The target is acyl-coenzyme A thioesterase PaaI.

Target sequence: MMHAARLNADELANACARVMWDDDQASQRLGMTLDQIAPGTATISMAITPEMTNGHGTCHGGYIFTLADSAFAFACNSYNQRAVAQHCSVTYIAPAFEGDRLTAMASEISRRGRGGIYDIRITNQRGEHVAEFRGHSRTVKGTHLPQPDGES

Starting minibinder: MEERVRLVLLRAYVAAVAALIRSKKAPNPEFARRYRELYKEVEAFYKEVERRHDNGEFSSDEEVAEAEAEVAELERRYRELVREVREEERQ

Co-folded model of the target and the binder:
Amino acid sequence: MMHAARLNADELANACARVMWDDDQASQRLGMTLDQIAPGTATISMAITPEMTNGHGTCHGGYIFTLADSAFAFACNSYNQRAVAQHCSVTYIAPAFEGDRLTAMASEISRRGRGGIYDIRITNQRGEHVAEFRGHSRTVKGTHLPQPDGES
Amino acid sequence: MEERVRLVLLRAYVAAVAALIRSKKAPNPEFARRYRELYKEVEAFYKEVERRHDNGEFSSDEEVAEAEAEVAELERRYRELVREVREEERQ
């Protein structure tokens, strides 16, 4: 069995993200792109389609939440230790509209023991601030990539 | 040349891991077998590239390009198998 021992930190983060992305139907069905990944960080973008808007022509907040949640998930899982969302909060700052391209930038605030705190900033194609999201992660058993000499 | 070979190794590593994971959750034994066979092919390719890299045996851009083409073909075969399995699951 192959194992991660020869990967540097950036390569490990990329391998974890690529394996996760391969089976991430939610992100892919919504047209998300994984733009950048590094240890504790992820950048994901998504175009706002007509199917994402409400009856007032604005993007439903649930789609904005999902974009932020995906960026959060990739950032907190970038160390080859499975992590799940424990608590998330979002503050919507400005509306998004059909034709916008939203970019979620996740960055690690703290990672200690089994817990992590991540801030995700969402901006549109003009750099305007659309939302802020904070995710609290917790590691669980398992890895994304096989571990050397470890139990599977 | 070094960065390109490391990327080939990373791409092969990811494809192998992905195939192995899918073999364990495949919907039937035939798909599980096909994923395991692809895993073995990718693993063999990875080990050969790793051996050549460790021994300094990549001496030209052409040799690196050949490895890049081979991993790309393995990735294409993987994506095709995933597509086939997903189509079967929709039935």

All structures and outcomes here are computed predictions, and none has been measured.

## Step 1: Positions 14 and 46

The binder's Val14, resting on the target's Ala15 and Arg18, changes to Tyr, and its Tyr46, against the target's Met2, changes to Glu. Predicted binding is weaker than for the starting design. Glu46 hydrogen-bonds to the backbone of Met1 and Met2, and Tyr14 keeps valine's partners. However, the binder's Tyr13 loses its hydrogen bond to the target's Ala4, perhaps because its neighbors are displaced.

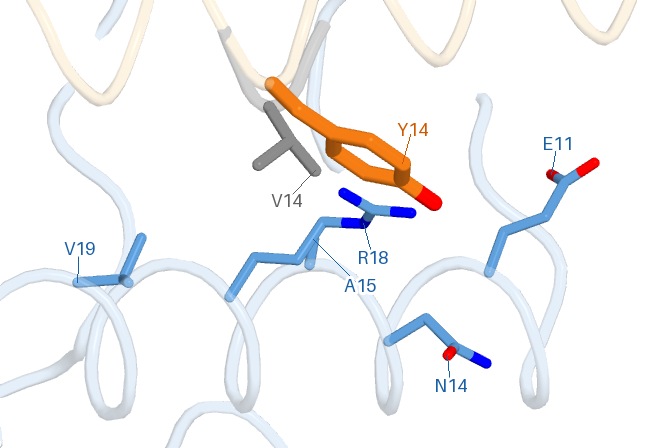
Val14 to Tyr near the target's Ala15 and Arg18, with the old side chain gray, the new one orange and target residues blue. Dashes in these pictures mark polar contacts in a single prediction; some don't hold up in repeat predictions, and the text doesn't count them.

## Step 2: Positions 13 and 21

The binder's Tyr13 changes to Pro, and Ile21 to Val. Tyr13 nestles among the target's Met2, His3, Leu7 and Leu145, while Ile21 grazes Val19 and His144. The predicted loss is large. The pose shifts, and the binder's Arg6 loses its salt bridge to the target's Glu11. Proline probably distorts the first helix and cannot fill the ring's space.

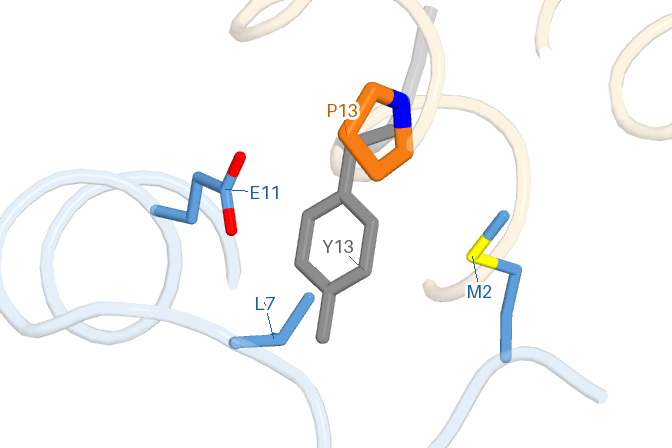
Tyr13 to Pro near the target's Met2, Leu7 and Glu11, with the old binder laid onto the new pose.

## Step 3: Positions 16 and 20

The binder's Ala16, touching the target's Met2, changes to Asp, and Leu20, with no stable target contact, changes to Ala. The variant comes out far behind in the prediction. It cannot be placed on the target with confidence, so any explanation is tentative, though a charge beside greasy methionine may be costly.

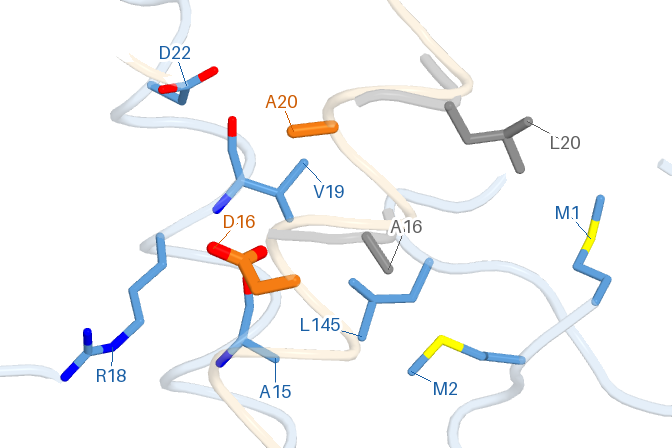
Ala16 to Asp and Leu20 to Ala, laid onto the earlier pose near the target's Met2, Val19 and Leu145.

## Step 4: Position 6

The binder's Arg6, which pairs with the target's Glu11 and hydrogen-bonds to the backbone of the target's own Arg6, changes to Ser. This is computed to be strongly unfavorable. Serine makes no lasting contact, presumably lacking the necessary reach and charge.

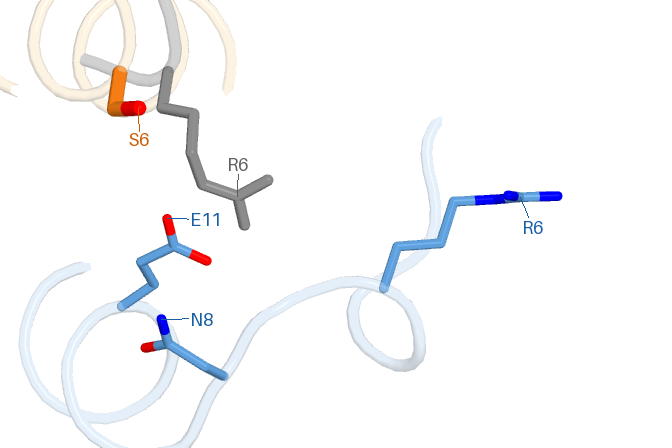
Arg6 to Ser near the target's Arg6, Asn8 and Glu11.

## Step 5: Position 14

The binder's Val14, against the target's Ala15 and Arg18, changes to Thr. The result is expected to be a weaker binder. Threonine touches the same residues, so contacts alone don't explain it. Its hydroxyl may suit this spot less than valine's methyl.

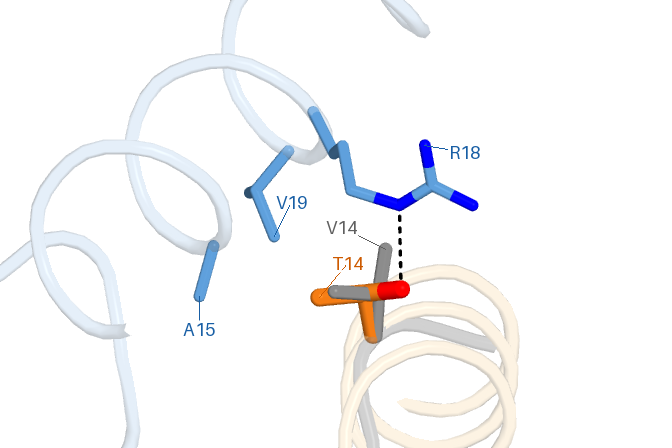
Val14 to Thr near the target's Ala15, Arg18 and Val19.

## Step 6: Positions 22 and 78

The binder's Arg22 changes to Lys, and Tyr78 to Phe. Arg22 forms salt bridges with the target's Asp22 and Asp23, and Tyr78 hydrogen-bonds to Asp22. Predicted binding is much weaker. Lys22 pairs only with Asp23, and Phe78 has no hydroxyl to offer. Leaving Asp22 without these polar partners is the likely cost.

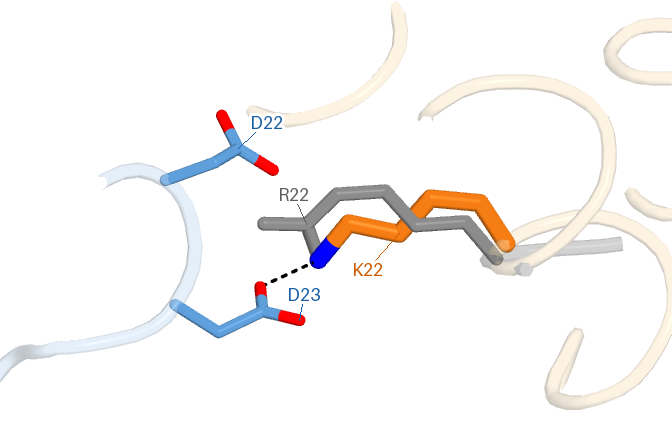
Arg22 to Lys beside the target's Asp22 and Asp23.

## Step 7: Positions 50 and 86

The binder's Glu50, salt-bridged to the target's Arg6, changes to Leu, and Arg86, salt-bridged to the target's Asp23, changes to Lys. The pair brings a predicted gain and is carried forward in the running best. Leu50 still lies against Arg6, while Lys86 makes no consistent contact. These salt bridges seem dispensable, but the contacts don't explain the gain.

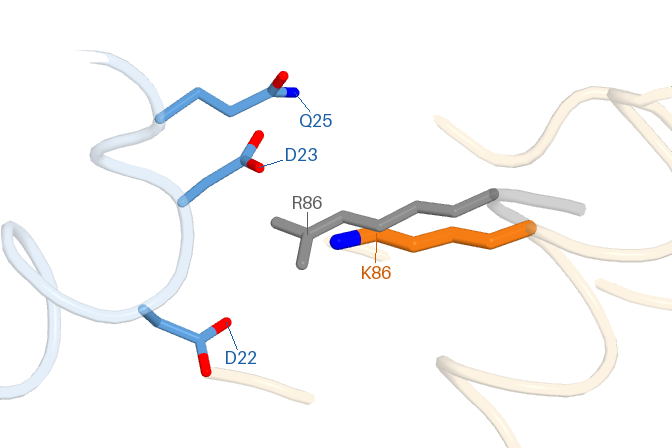
Arg86 to Lys near the target's Asp22, Asp23 and Gln25.

## Step 8: Position 22

The binder's Arg22, paired with the target's Asp22 and Asp23, changes to Glu. It falls far behind the running best in the prediction. Glu22 puts a negative charge close to Asp23, probably turning attraction into repulsion.

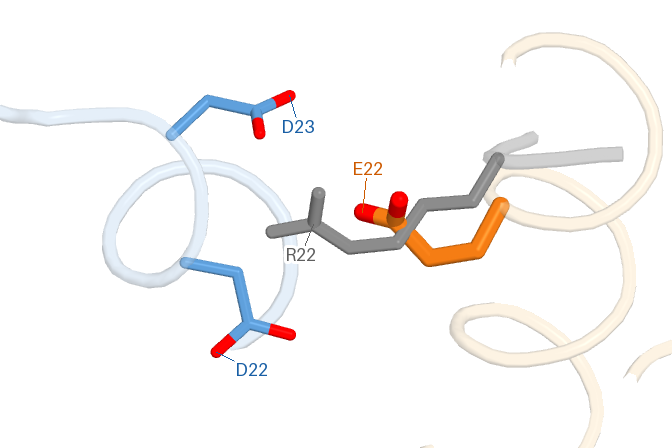
Arg22 to Glu beside the target's Asp22 and Asp23.

## Step 9: Positions 10 and 16

The binder's Leu10, lying on the target's Glu11 and Ala15, changes to Tyr, and Ala16, on the target's Met2, changes to Leu. A large predicted loss follows. Tyr10 now meets Asn14 and Ala15, Leu16 stays on Met2, and the binder's Val14 loses the target's Arg18. The added bulk may keep the helix from seating closely.

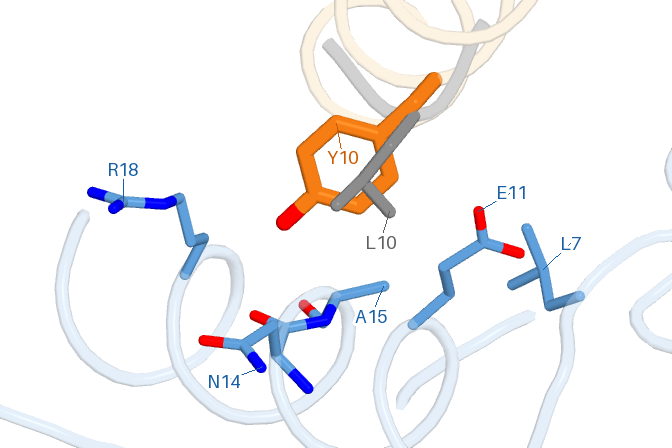
Leu10 to Tyr near the target's Glu11, Asn14, Ala15 and Arg18.

## Step 10: Position 6

The binder's Arg6, salt-bridged to the target's Glu11, changes to Gln. This is expected to be a much weaker binder. Glutamine is longer than serine but likewise finds no stable contact, suggesting that the site needs arginine's charge or full reach.

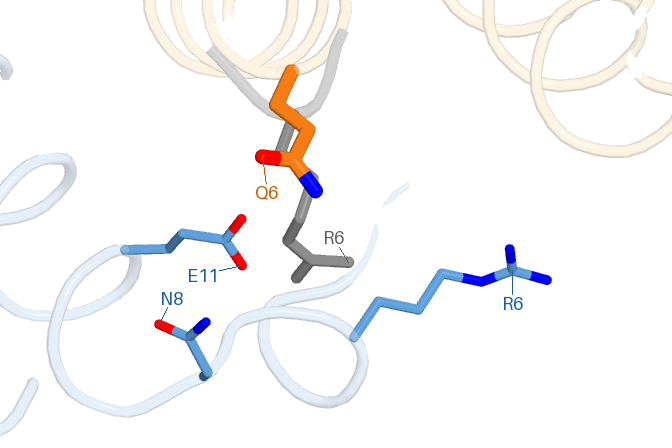
Arg6 to Gln near the target's Arg6, Asn8 and Glu11.

## Step 11: Position 18

The binder's Ala18, which only brushes the target's Asp22, changes to Val. Predicted binding is stronger, and Val18 joins the running best. It sits against both Val19 and Asp22 of the target, so its extra methyl groups probably fill a small gap.

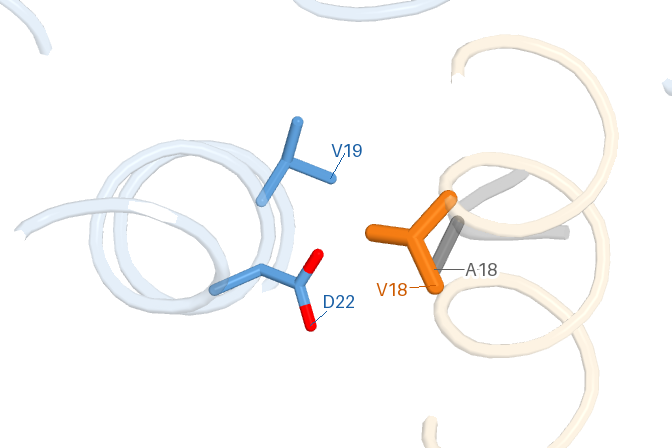
Ala18 to Val beside the target's Val19 and Asp22.

## Step 12: Position 50

The binder's Leu50, against the target's Arg6, changes to Ala. The prediction is essentially unchanged, and Leu50 stays. Alanine hardly reaches Arg6, but the binder's Tyr46 now touches it and may compensate. Leucine's bulk appears to be optional.

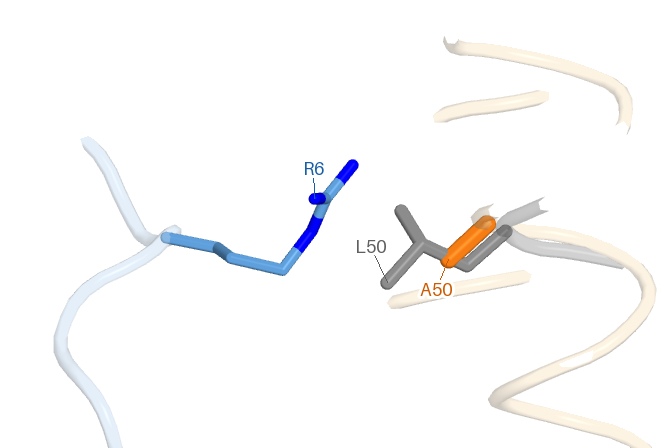
Leu50 to Ala beside the target's Arg6.

## Step 13: Positions 10 and 46

The binder's Leu10, on the target's Glu11 and Ala15, changes to Tyr, and Tyr46, on the target's Met2, changes to His. The combination is computed to be unfavorable. His46 stays on Met2, and Tyr10 adds a hydrogen bond to the backbone of the target's Asn14. As in step 9, though, the binder's Val14 loses the target's Arg18, hinting that Tyr10 crowds its neighbor.

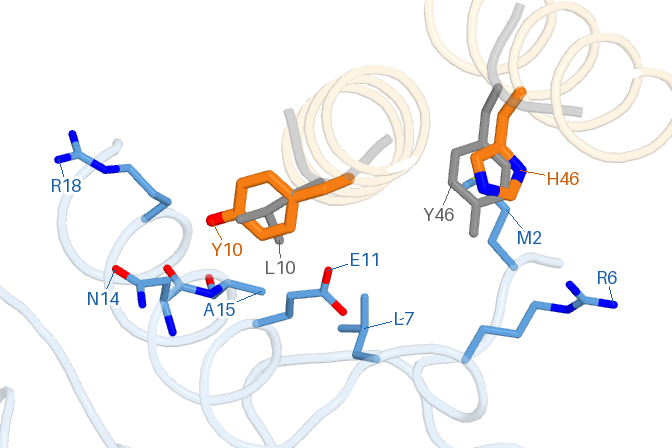
Leu10 to Tyr and Tyr46 to His near the target's Met2, Glu11, Asn14 and Ala15.

## Step 14: Positions 13 and 18

The binder's Tyr13 changes to Phe, and Val18 to His. Tyr13 sits in the target's pocket around Met2 and Leu7, hydrogen-bonding to the Ala4 backbone, while Val18 touches Val19 and Asp22. The variant comes out behind in the prediction. Phe13 keeps the packing without the hydrogen bond, and His18 adds one to the backbone of the target's Arg18. Histidine may be too large or polar here, but neither edit is isolated.

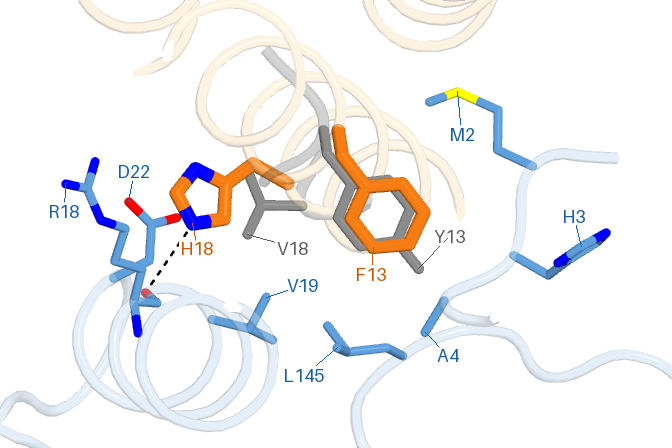
Tyr13 to Phe and Val18 to His near the target's Met2, Ala4, Val19 and Asp22.

## Step 15: Positions 10 and 22

The binder's Leu10, on the target's Glu11 and Ala15, changes to Glu, and Arg22, paired with the target's Asp22 and Asp23, changes to Lys. Predicted binding is weaker. Glu10 brings a like charge near Glu11, and Lys22 again pairs only with Asp23. Either could account for the loss.

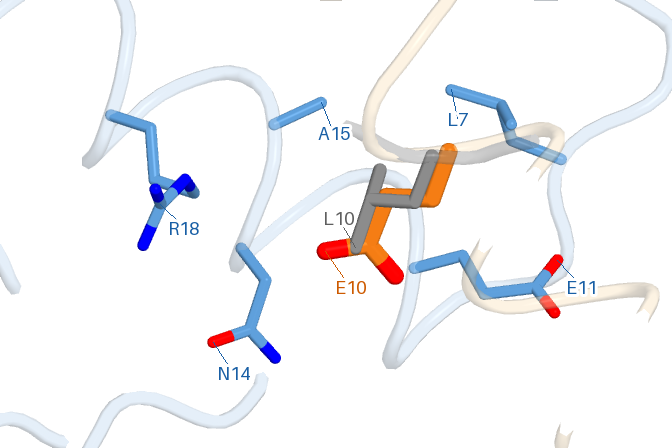
Leu10 to Glu near the target's Leu7, Glu11 and Ala15.

## Step 16: Positions 21 and 39

The binder's Ile21, skimming the target's Val19 and His144, changes to Leu, and Tyr39, skimming Met1 and Met2, changes to Glu. Predicted binding holds about level, and neither edit is kept. Leu21 touches just as lightly and Glu39 has no regular contact, so these marginal positions probably contribute little.

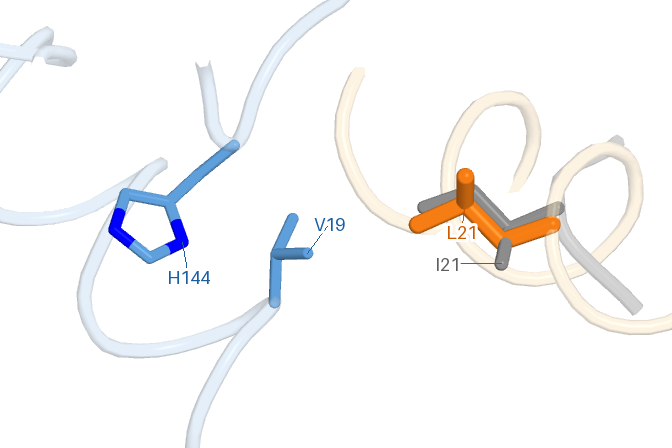
Ile21 to Leu near the target's Val19 and His144.

## Step 17: Positions 13 and 47

The binder's Tyr13, in its pocket and hydrogen-bonded to the target's Ala4, changes to Phe. Lys47, with no sustained target contact, also changes to Phe. Together they are computed to be favorable, and both enter the running best. Phe13 additionally reaches the target's Pro146, and Phe47 covers Met1 and Met2. The extra nonpolar contact plausibly outweighs the lost hydrogen bond. Since Phe13 also appeared in step 14's predicted loss, Phe47 may matter more, but it is never tested alone.

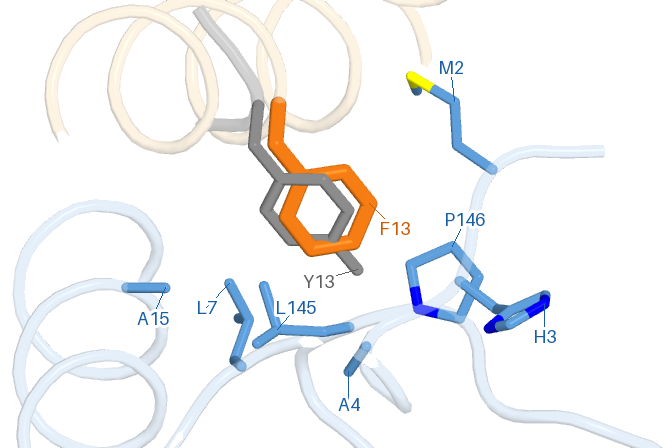
Tyr13 to Phe among the target's Met2, His3, Ala4, Leu7, Leu145 and Pro146.

## Step 18: Position 21

The binder's Ile21, in glancing contact with the target's Val19, changes to Arg. The prediction shows little difference, so Ile21 stays. Arg21 hydrogen-bonds to the backbone of the target's Thr143 and His144, but the binder's Leu10 loses the target's Leu7. The gains and losses may cancel.

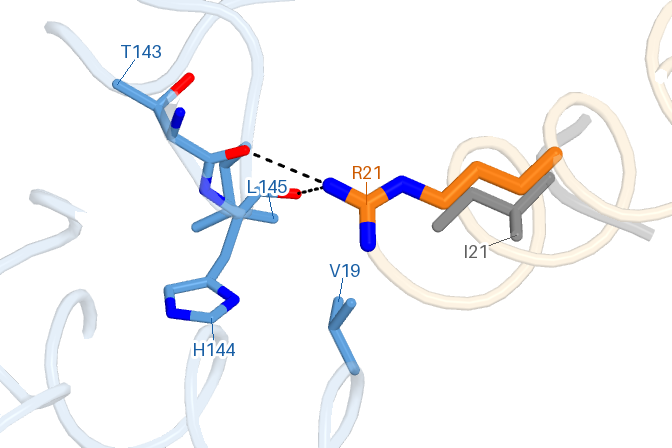
Ile21 to Arg near the target's Val19, Thr143, His144 and Leu145.

## What this target wants

The best design overall comes from step 17 and carries Tyr13 to Phe, Ala18 to Val, Lys47 to Phe, Glu50 to Leu and Arg86 to Lys. Its interface is confidently modelled, and its predicted binding is much stronger than the starting design's.

Final sequence: MEERVRLVLLRAFVAAVVALIRSKKAPNPEFARRYRELYKEVEAFYFEVLRRHDNGEFSSDEEVAEAEAEVAELERRYRELVREVKEEERQ

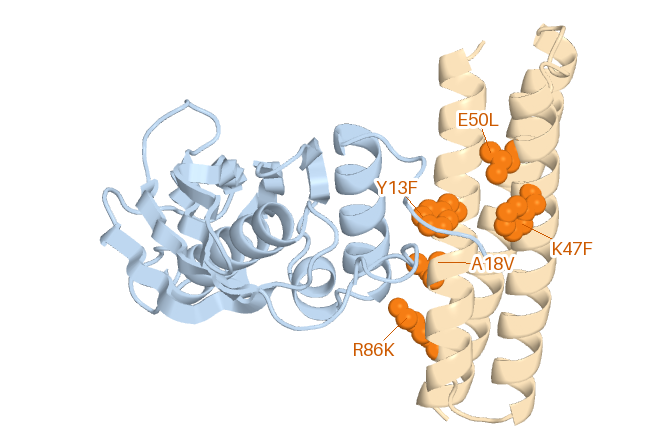
The final complex, with the target pale blue, the binder pale orange and side chains that differ from the start as orange spheres.

The predictions favor a first helix with a nonpolar face between charged anchors. The binder's Arg6 pairs with the target's Glu11, and its Arg22 with the target's Asp22 and Asp23, supported by the binder's Lys25 and Tyr78. Between the anchors, the binder does best with an aromatic ring at 13, leucine at 10, alanine at 16 and valine at 14 and 18. On its second helix, aromatic residues at 46 and 47 cover the target's N-terminal methionines, while positions 21, 39 and 50 appear more tolerant.

The predictions disfavor replacing either arginine anchor, placing acids near the target's Glu11 or Asp23, and putting a polar group at binder position 14. Proline at 13 and larger side chains at 10, 14 or 16 also look risky, although these were only tried alongside other edits.